The binder covers a patch of an MmcQ/YjbR family DNA-binding protein from an unclassified Adlercreutzia. This surface is built mostly from loops, and it mixes aromatic rings with positively charged side chains.

The target sequence is MSAVSSVSDVSDMNGQQESLRDQVFDVAESRYGAKLVRKWPDKNPGYVVLIHPVSRKWFGLVADIPGRYIGLDNIEKLDILNVKADPLLVSSLLHEEGYHPAWHMNKEHWVTIRLDGSVSFEQIEGLLDMSFTLVG

The starting design, a 65-residue minibinder, is SLEGMSLEEKKDYFYQKIISIDSAIQDLEDAKDDTSDELAKELASAEIAQLSELKAKIQKWLKEN

Computed backbone of the complex, before any changes:
């Protein structure tokens, strides 16, 4: 198996439940027809860029990172999702649980969302949809 | 901050740098597509070329180490 290791062990408390990262991949592919690209496969095979099928612009980045990369020194590793958003929305979200200054991407126009249950999947879907629309 | 790093720490730093470079290049390419200002396009293209050259040097170093 060379392409994708999409099965997540994050759900082992719940048995058969898919991880939030897998749910994001499913929505991105099924709803948006996004191209999912492992852009840095040698060192960071878990990092996946979500690419708009028409504009070819990035509208998401899913990654499994050490918590210290976003200032969470007490978390060894977690899944995150970066999405593009209007700067006022970015500024507003940073006051809420589960949102952090964008990891690697422009912090004025992107925000990092923890994929650990702190943000409901309904809200994640809404932000993913807004990001997709912004880059289209 | 590179001084005093182990080889593996330097590799990790450079892999992270590549991610930042790729994101910055994408932002510049998007800006080129979104503008009709030819000078702005030329400046963005020059910055993309500089970032691409830096990325290539980092990739060469990583391949050699």
């Amino acid at each position: 198996m060379s392409a994708v290791s999409s099965v997540s062990d994050v759900s082992d408390m719940n048995g058969q439940q898919e991880s939030l990262r897998d749910q994001v991949f499913d929505v991105a592919e099924s709803r948006y027809g996004a191209k999912l690209v492992r852009k840095w496969p040698d060192k960071n095979p878990g990092y996946v860029v979500l690419i708009h099928p028409v504009s070819r612009k990035w509208f998401g980045l899913v990654a499994d990172i050490p918590g210290r990369y976003i200032g969470l020194d007490n978390i060894e590793k977690l899944d995150i999702l970066n999405v593009k958003a209007d700067p006022l929305l970015v500024s507003s979200l940073l006051h809420e649980e589960g949102y952090h200054p964008a990891w690697h991407m422009n912090k004025e126009h992107w925000v990092t969302i923890r994929l650990d249950g702190s943000v409901s999947f309904e809200q994640i879907e809404g932000l993913l949809d807004m990001s997709f629309t912004l880059v289209g | 901050s590179l001084e005093g790093m182990s080889l593996e720490e330097k590799k990790d730093y450079f892999y992270q740098k590549i991610i930042s470079i790729d994101s910055a290049i994408q932002d510049l390419e998007d800006a080129k597509d979104d503008t009709s200002d030819e000078l702005a396009k030329e400046l963005a293209s020059a910055e993309i070329a500089q970032l691409s050259e830096l990325k290539a040097k980092i990739q060469k170093w990583l391949k050699e180490n």

The binder lays its first helix across the patch. Toward one end, its D12 and Y15 meet the target's K43. In the middle, its Q16, I19, S20 and D22 face the target's W40, Y47, Y69, H104 and K39, and farther along its Q26, D30 and D34 reach the target's W58 and K57. All structures and outcomes here are computed rather than measured, with each mutation judged by how a prediction rates the interface. Every design is made from the best so far, the template, and compared with it.

I19L ranks far lower than the starting design. The binder's I19 nestles against the target's W40, Y47 and H104, and with leucine the prediction cannot place the binder reliably. The two side chains are equally large and similarly hydrophobic, so the likely issue is shape: isoleucine branches next to the backbone, and leucine one carbon farther out.

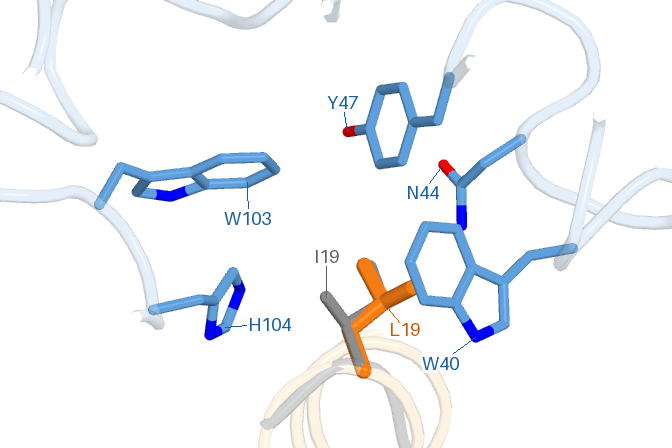
I19L, laid onto the template's pose near the target's W40, Y47 and H104, with the old side chain in gray, the new one in orange and target residues in blue. Each close-up shows one of several predicted models, with close polar atoms joined by dashes; the text follows the consensus of the predictions, so the two can differ.

Q26E with D30N is predicted to be beneficial. The binder's Q26 lies against the target's W58 and hydrogen-bonds to it; glutamate keeps the packing and bonds to the W58 backbone. N30 rests against the target's K57 as aspartate did, and the binder's D22 gains packing with the target's W40. A carboxylate is a good acceptor for a backbone NH, which may explain the gain, though the two mutations are not separated. Both go into the template.

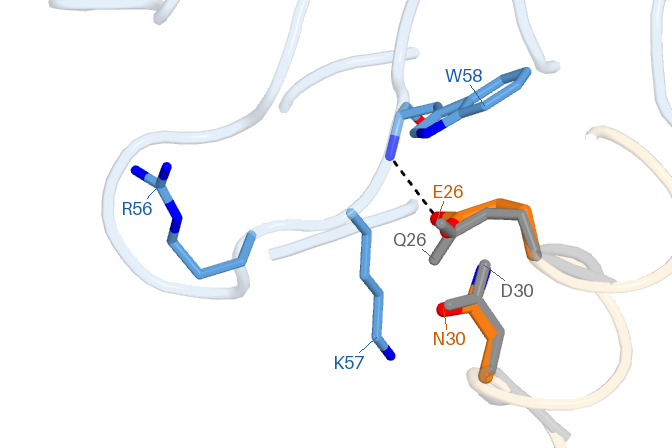
Q26E and D30N beside the target's R56, K57 and W58.

Combining Q16K, I18L and D27G is predicted to be strongly deleterious. No dependable complex emerges. In the template, Q16 touches the target's Y69 and hydrogen-bonds to its H104, whereas I18 only grazes the target's W40 and D27 its N106 and W110. Lysine brings positive charge to an already basic surface and glycine tends to loosen a helix, so there is more than one plausible cause.

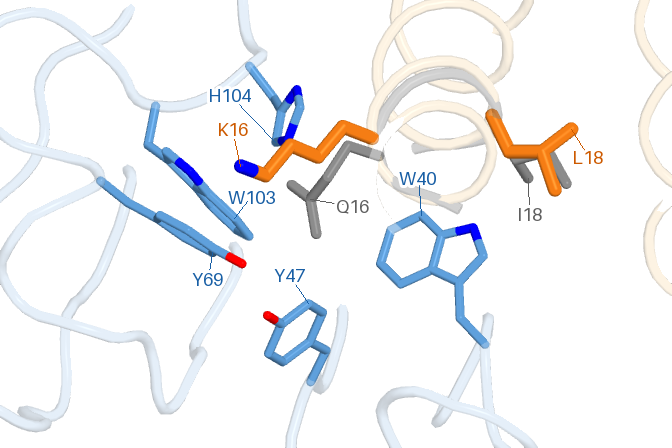
Q16K and I18L, laid onto the template's pose near the target's W40, Y47, Y69 and H104.

With S23V alone, the design ranks far higher. Serine hardly reaches the target's W58, H104 and M105, while valine settles against H104 and M105. The natural reading is that a small polar residue leaves a hydrophobic spot underfilled, and valine's methyl groups occupy it. V23 joins the template.

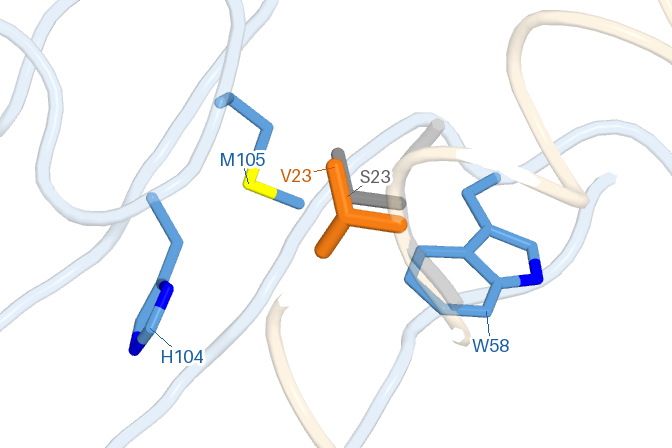
S23V among the target's W58, H104 and M105.

Y15E, D22E and Q50S together rank far lower. The binder's E15 stays against the target's K43, as tyrosine did, and adds a salt bridge, while the binder's D12 leaves K43 for the target's R68 and Y69. E22 forms a salt bridge with the target's K39 but lacks aspartate's hydrogen bond to the target's W40. Binder position 50, on the second helix, makes no lasting contact either way. New charge pairs evidently do not guarantee a better interface.

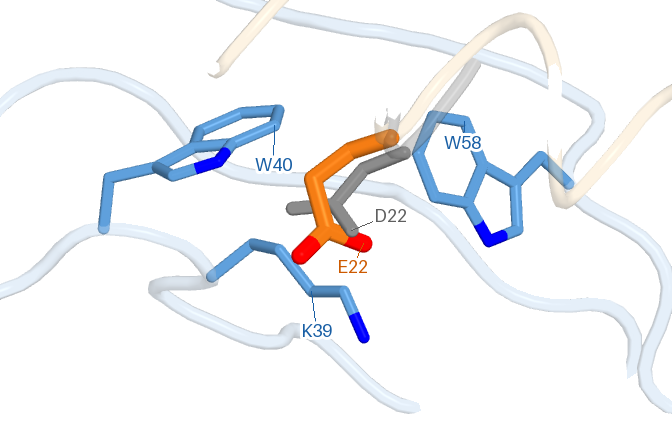
D22E next to the target's K39, W40 and W58.

The set Y15W, Q16L and S20L is predicted to be highly deleterious. Tryptophan spreads over the target's D42 as well as K43. Both leucines lean on the target's H104, but the hydrogen bonds that Q16 and S20 made to it are gone, as is Q16's contact with the target's Y69. The binder's I19 also loses H104, although its V23 and D33 pick up the target's W58 and K57. Surrounding a histidine with hydrocarbon in place of polar partners may be the cost, but no mutation is isolated.

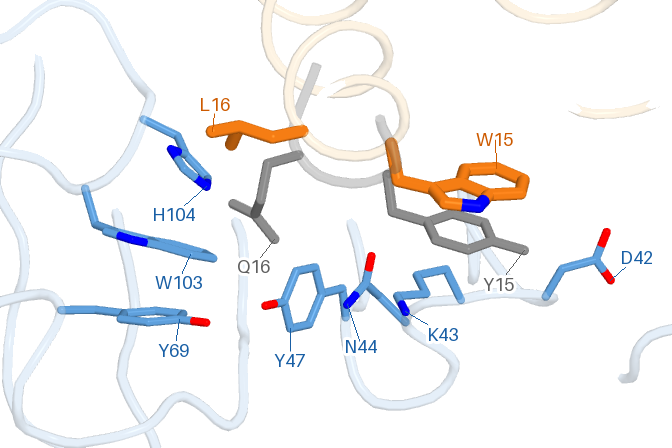
Q16L and Y15W near the target's D42, K43, Y69 and H104.

I18T with D33Q ranks lower than the template. Threonine gives up isoleucine's faint contact with the target's W40, and Q33, at a previously unengaged position, hydrogen-bonds to the backbone of the target's S55. The binder's D12 trades the target's K43 for Y69, and its Y15 gains the target's N44. These contacts do not clearly explain the decline.

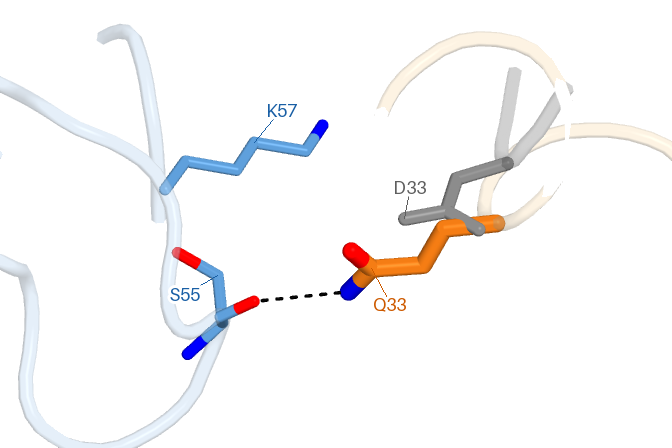
D33Q beside the target's S55 and K57.

On its own, D22E ranks far lower. Glutamate keeps a hydrogen bond to the target's W40 here, but loses aspartate's packing against K39 and W40. Elsewhere, the binder's E26 loses its bond to the target's W58 backbone and its D12 the salt bridge to K43, while its Q16 finds the target's N44 and Y47 and its V23 finds W58. One extra methylene seems enough to disturb how the helix sits, and this mutation could by itself account for the earlier drop in which it took part.

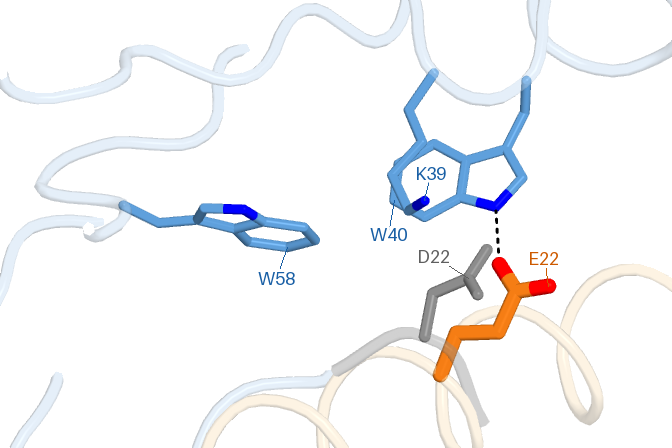
D22E as a single mutation, with the target's K39, W40 and W58.

I18F, D22S and E26L are jointly predicted to be very deleterious. The binder has no well-defined placement, so there are no new contacts to read. The design removes the carboxylates that bond to the target's W40 and W58, and adds a bulky ring where I18 only skimmed W40. Any of these could contribute.

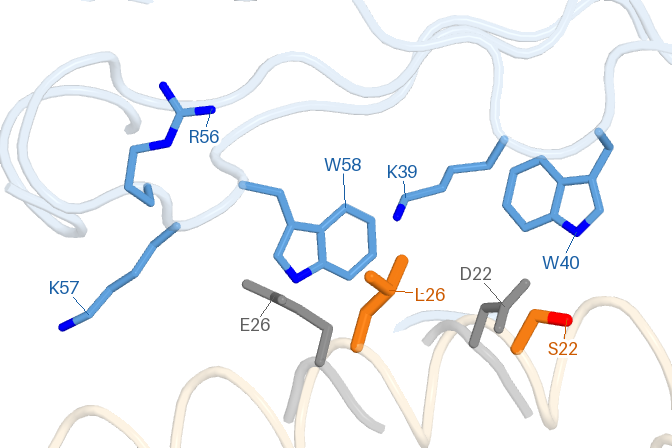
E26L and D22S, laid onto the template's pose near the target's K39, W40, K57 and W58.

D12E, D27E and A56S together rank higher. The binder's residue 12 exchanges a salt bridge with the target's K43 for a hydrogen bond to its Y69, and the binder's Q16 gains packing against the target's H104. E27 just brushes the target's W110, where aspartate had no stable contact, and binder position 56 has no regular target partner before or after. E12 makes the most visible change, but the credit belongs to the set, and all three are carried forward.

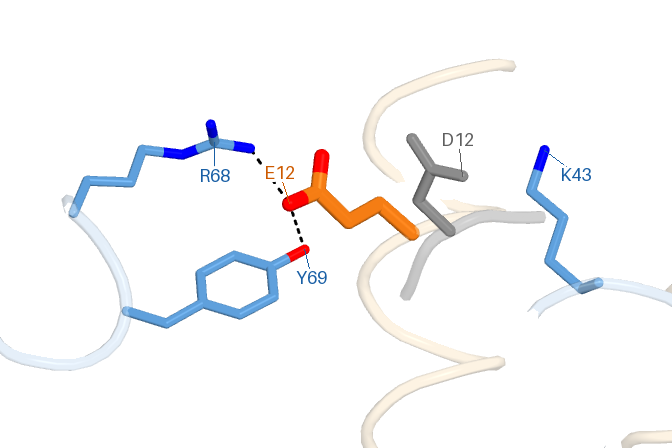
D12E with the target's K43, R68 and Y69.

Pairing the reversion E12D with D22E is predicted to be strongly deleterious. D12 forms a salt bridge with the target's R68 in place of the bond to Y69. E22 pairs with the target's K39 and still touches W40, but no longer hydrogen-bonds to it. Since D22E is costly alone, this says little about position 12, and again favorable-looking salt bridges fail to compensate.

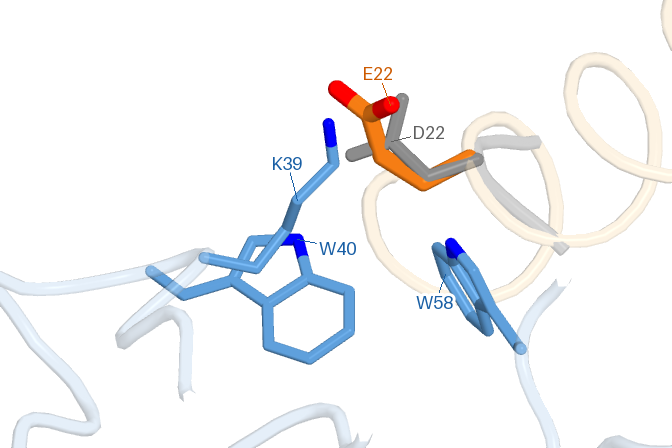
D22E, made alongside E12D, near the target's K39, W40 and W58.

D22Y leaves the design ranked far below the template. Tyrosine lies against the target's W40, but the hydrogen bond to it and the contact with the target's K39 disappear. Taken with glutamate, this suggests that neither a ring nor a negative charge is sufficient here. The site appears to need aspartate's short reach together with its hydrogen bonding.

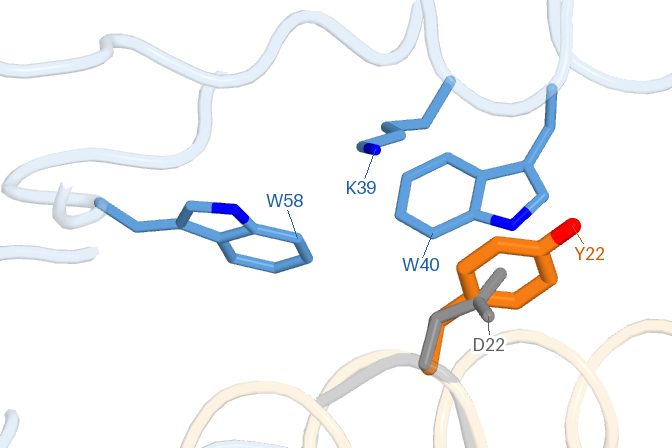
D22Y against the target's K39, W40 and W58.

The charge reversal E26K ranks far lower. The template's glutamate lies along the target's W58 and bonds to its backbone, whereas the lysine design cannot be positioned with any certainty. Lysine cannot accept a hydrogen bond as glutamate and the original glutamine can, and the target's nearby R56 and K57 would be expected to repel it.

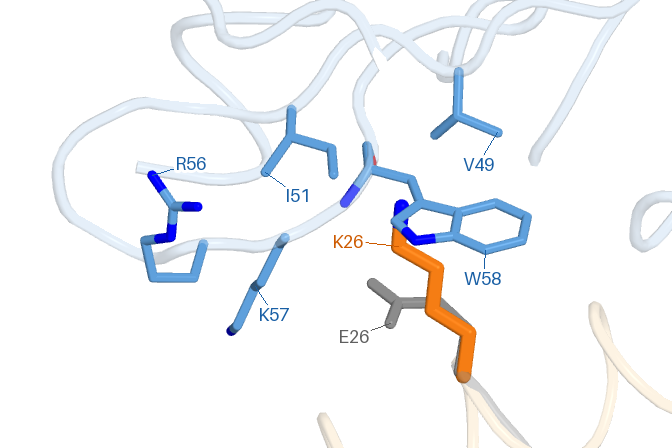
E26K, laid onto the template's pose near the target's R56, K57 and W58.

E12P, Q16I and D22M in combination are predicted to be highly deleterious. The prediction settles on no trustworthy arrangement. These mutations remove the side chains that hydrogen-bond to the target's Y69, H104 and W40, respectively, and proline may also distort the helix. With so much changed, no individual cause can be identified.

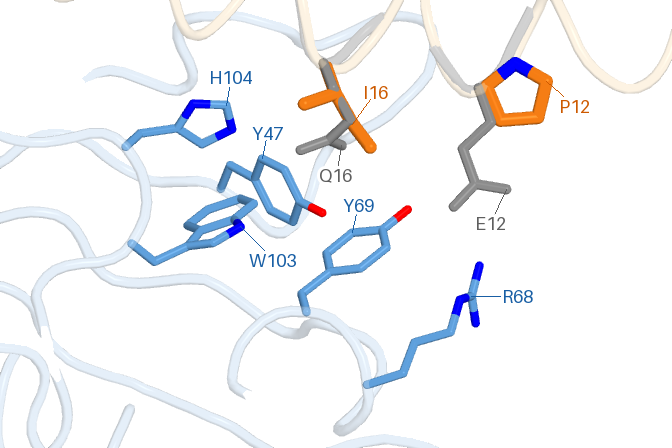
Q16I and E12P, laid onto the template's pose near the target's Y47, R68, Y69 and H104.

Q16T with E26D drops the design a long way in the ranking. Threonine scarcely reaches the target's H104, losing glutamine's hydrogen bond and its contact with the target's Y69. Aspartate still touches the target's W58 but loses the bond to its backbone, and the binder's V23 regaining contact with H104 does not make up for this. Both replacements are polar but shorter, so reach probably matters at one or both positions.

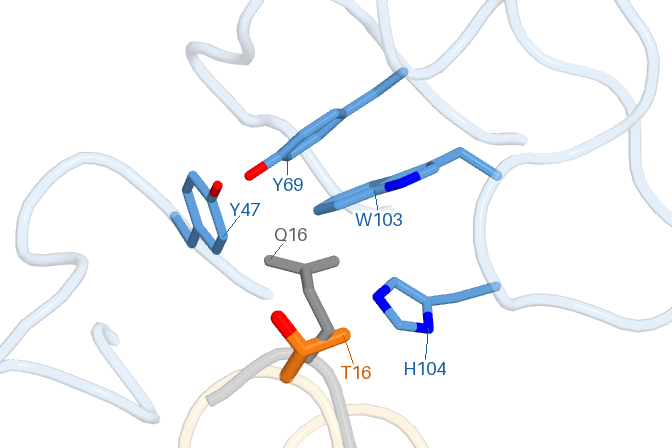
Q16T near the target's Y47, Y69, W103 and H104.

Y15R, E26H and D34Q rank far lower as a group. Arginine keeps tyrosine's contact with the target's K43 but puts two positive charges close together. H26 retains the bond to the target's W58 backbone and touches both W58 and K57, though without glutamate's negative charge. Q34 gives up the salt bridge to K57 and only grazes it. Each mutation makes the binder less negative against a basic surface, which is a plausible shared cause.

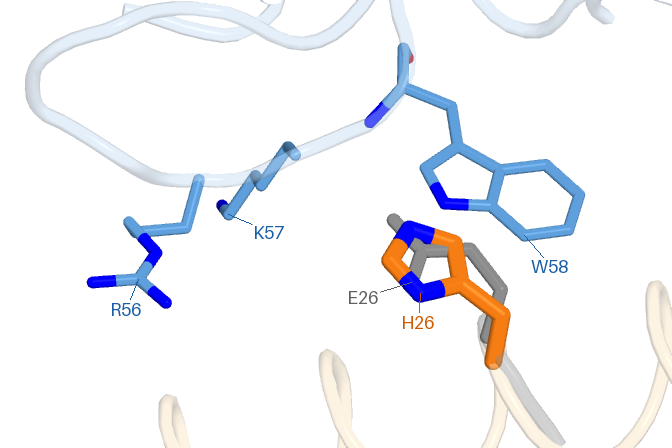
E26H beside the target's R56, K57 and W58.

V23R is predicted to be strongly deleterious. Valine sits against the target's M105, and with arginine the binder finds no convincing position. Alongside the serine result, this points to a confined, hydrophobic spot that valine fills well and that cannot accommodate a long, charged side chain.

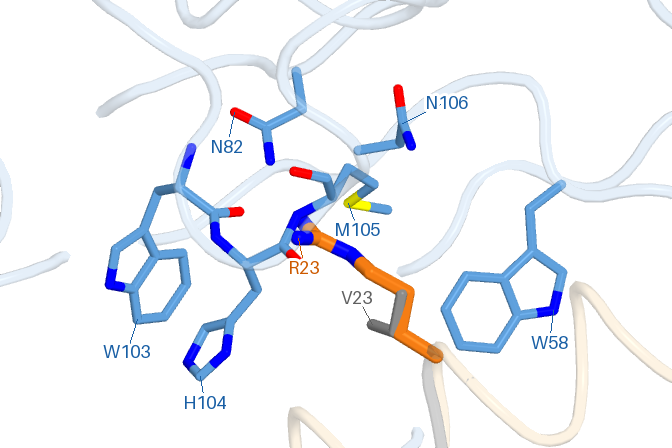
V23R, laid onto the template's pose near the target's W58, H104 and M105.

A design carrying Y15K, D22G and N30H ranks far lower. Its placement is too uncertain to assign contacts. Lysine would face the target's K43 with a like charge, glycine removes the side chain that engages the target's K39 and W40, and histidine changes the group resting on its K57. Losing D22 is a reasonable suspect given the single mutations there, but it is not isolated.

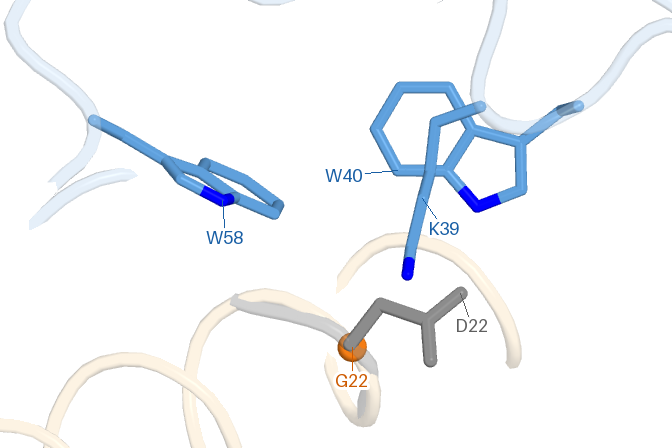
D22G, laid onto the template's pose near the target's K39, W40 and W58.

E12Y is predicted to be very deleterious. Glutamate hydrogen-bonds to the target's Y69, whereas tyrosine finds no consistent partner, and the binder's Q16 loses its packing against the target's H104. Both aspartate and glutamate can engage the target from here, so a bulky neutral ring seems to leave this end of the helix without a useful polar anchor.

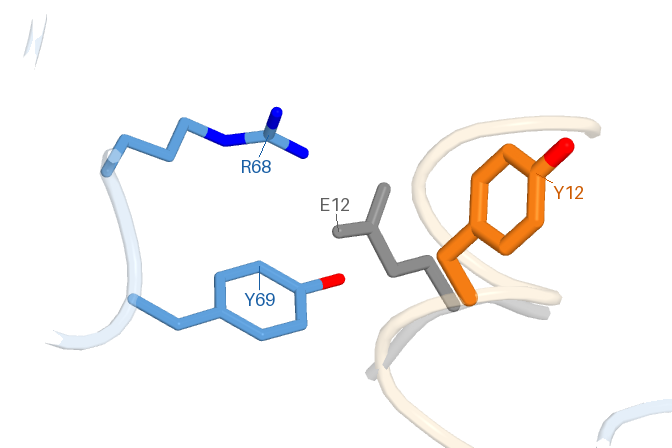
E12Y near the target's R68 and Y69.

The best design overall is the template carrying D12E, S23V, Q26E, D27E, D30N and A56S. It ranks far higher than the start, and its interface is predicted with confidence.

Its sequence is SLEGMSLEEKKEYFYQKIISIDVAIEELENAKDDTSDELAKELASAEIAQLSELKSKIQKWLKEN

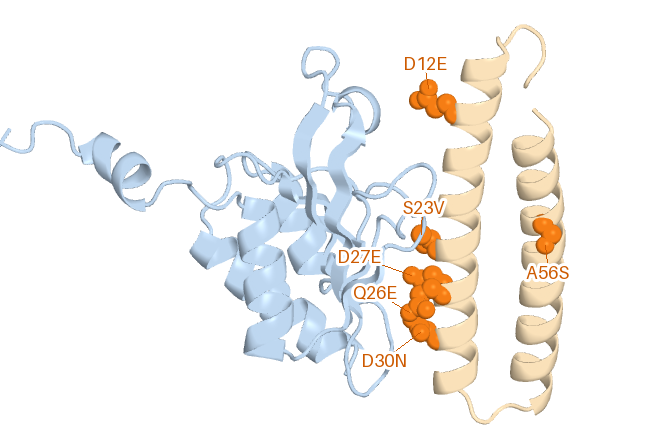
The whole final complex, with the target in pale blue, the binder in pale orange and the side chains that differ from the start as orange spheres.

The predictions favor a helix with a closely fitted hydrophobic center and acidic or neutral polar groups around it. On the binder, single mutations support isoleucine at 19 against the target's W40, Y47 and H104, valine at 23 against its M105, and aspartate at 22 beside its K39 and W40. They also support a long hydrogen-bond acceptor at 26, preferably glutamate, for the target's W58 backbone, and an acidic residue at 12, where glutamate reaches the target's Y69.

Evidence from combined mutations, which is less specific, favors keeping the binder's Q16 and S20 as hydrogen-bond partners for the target's H104, its Y15 against the target's K43, and its N30 and D34 beside the target's K57. The predictions argue against adding positive charge to this face, replacing its hydrogen-bonding groups with hydrophobic ones, and trading a close fit for a salt bridge. Even conservative substitutions such as I19L and D22E carry a large predicted cost.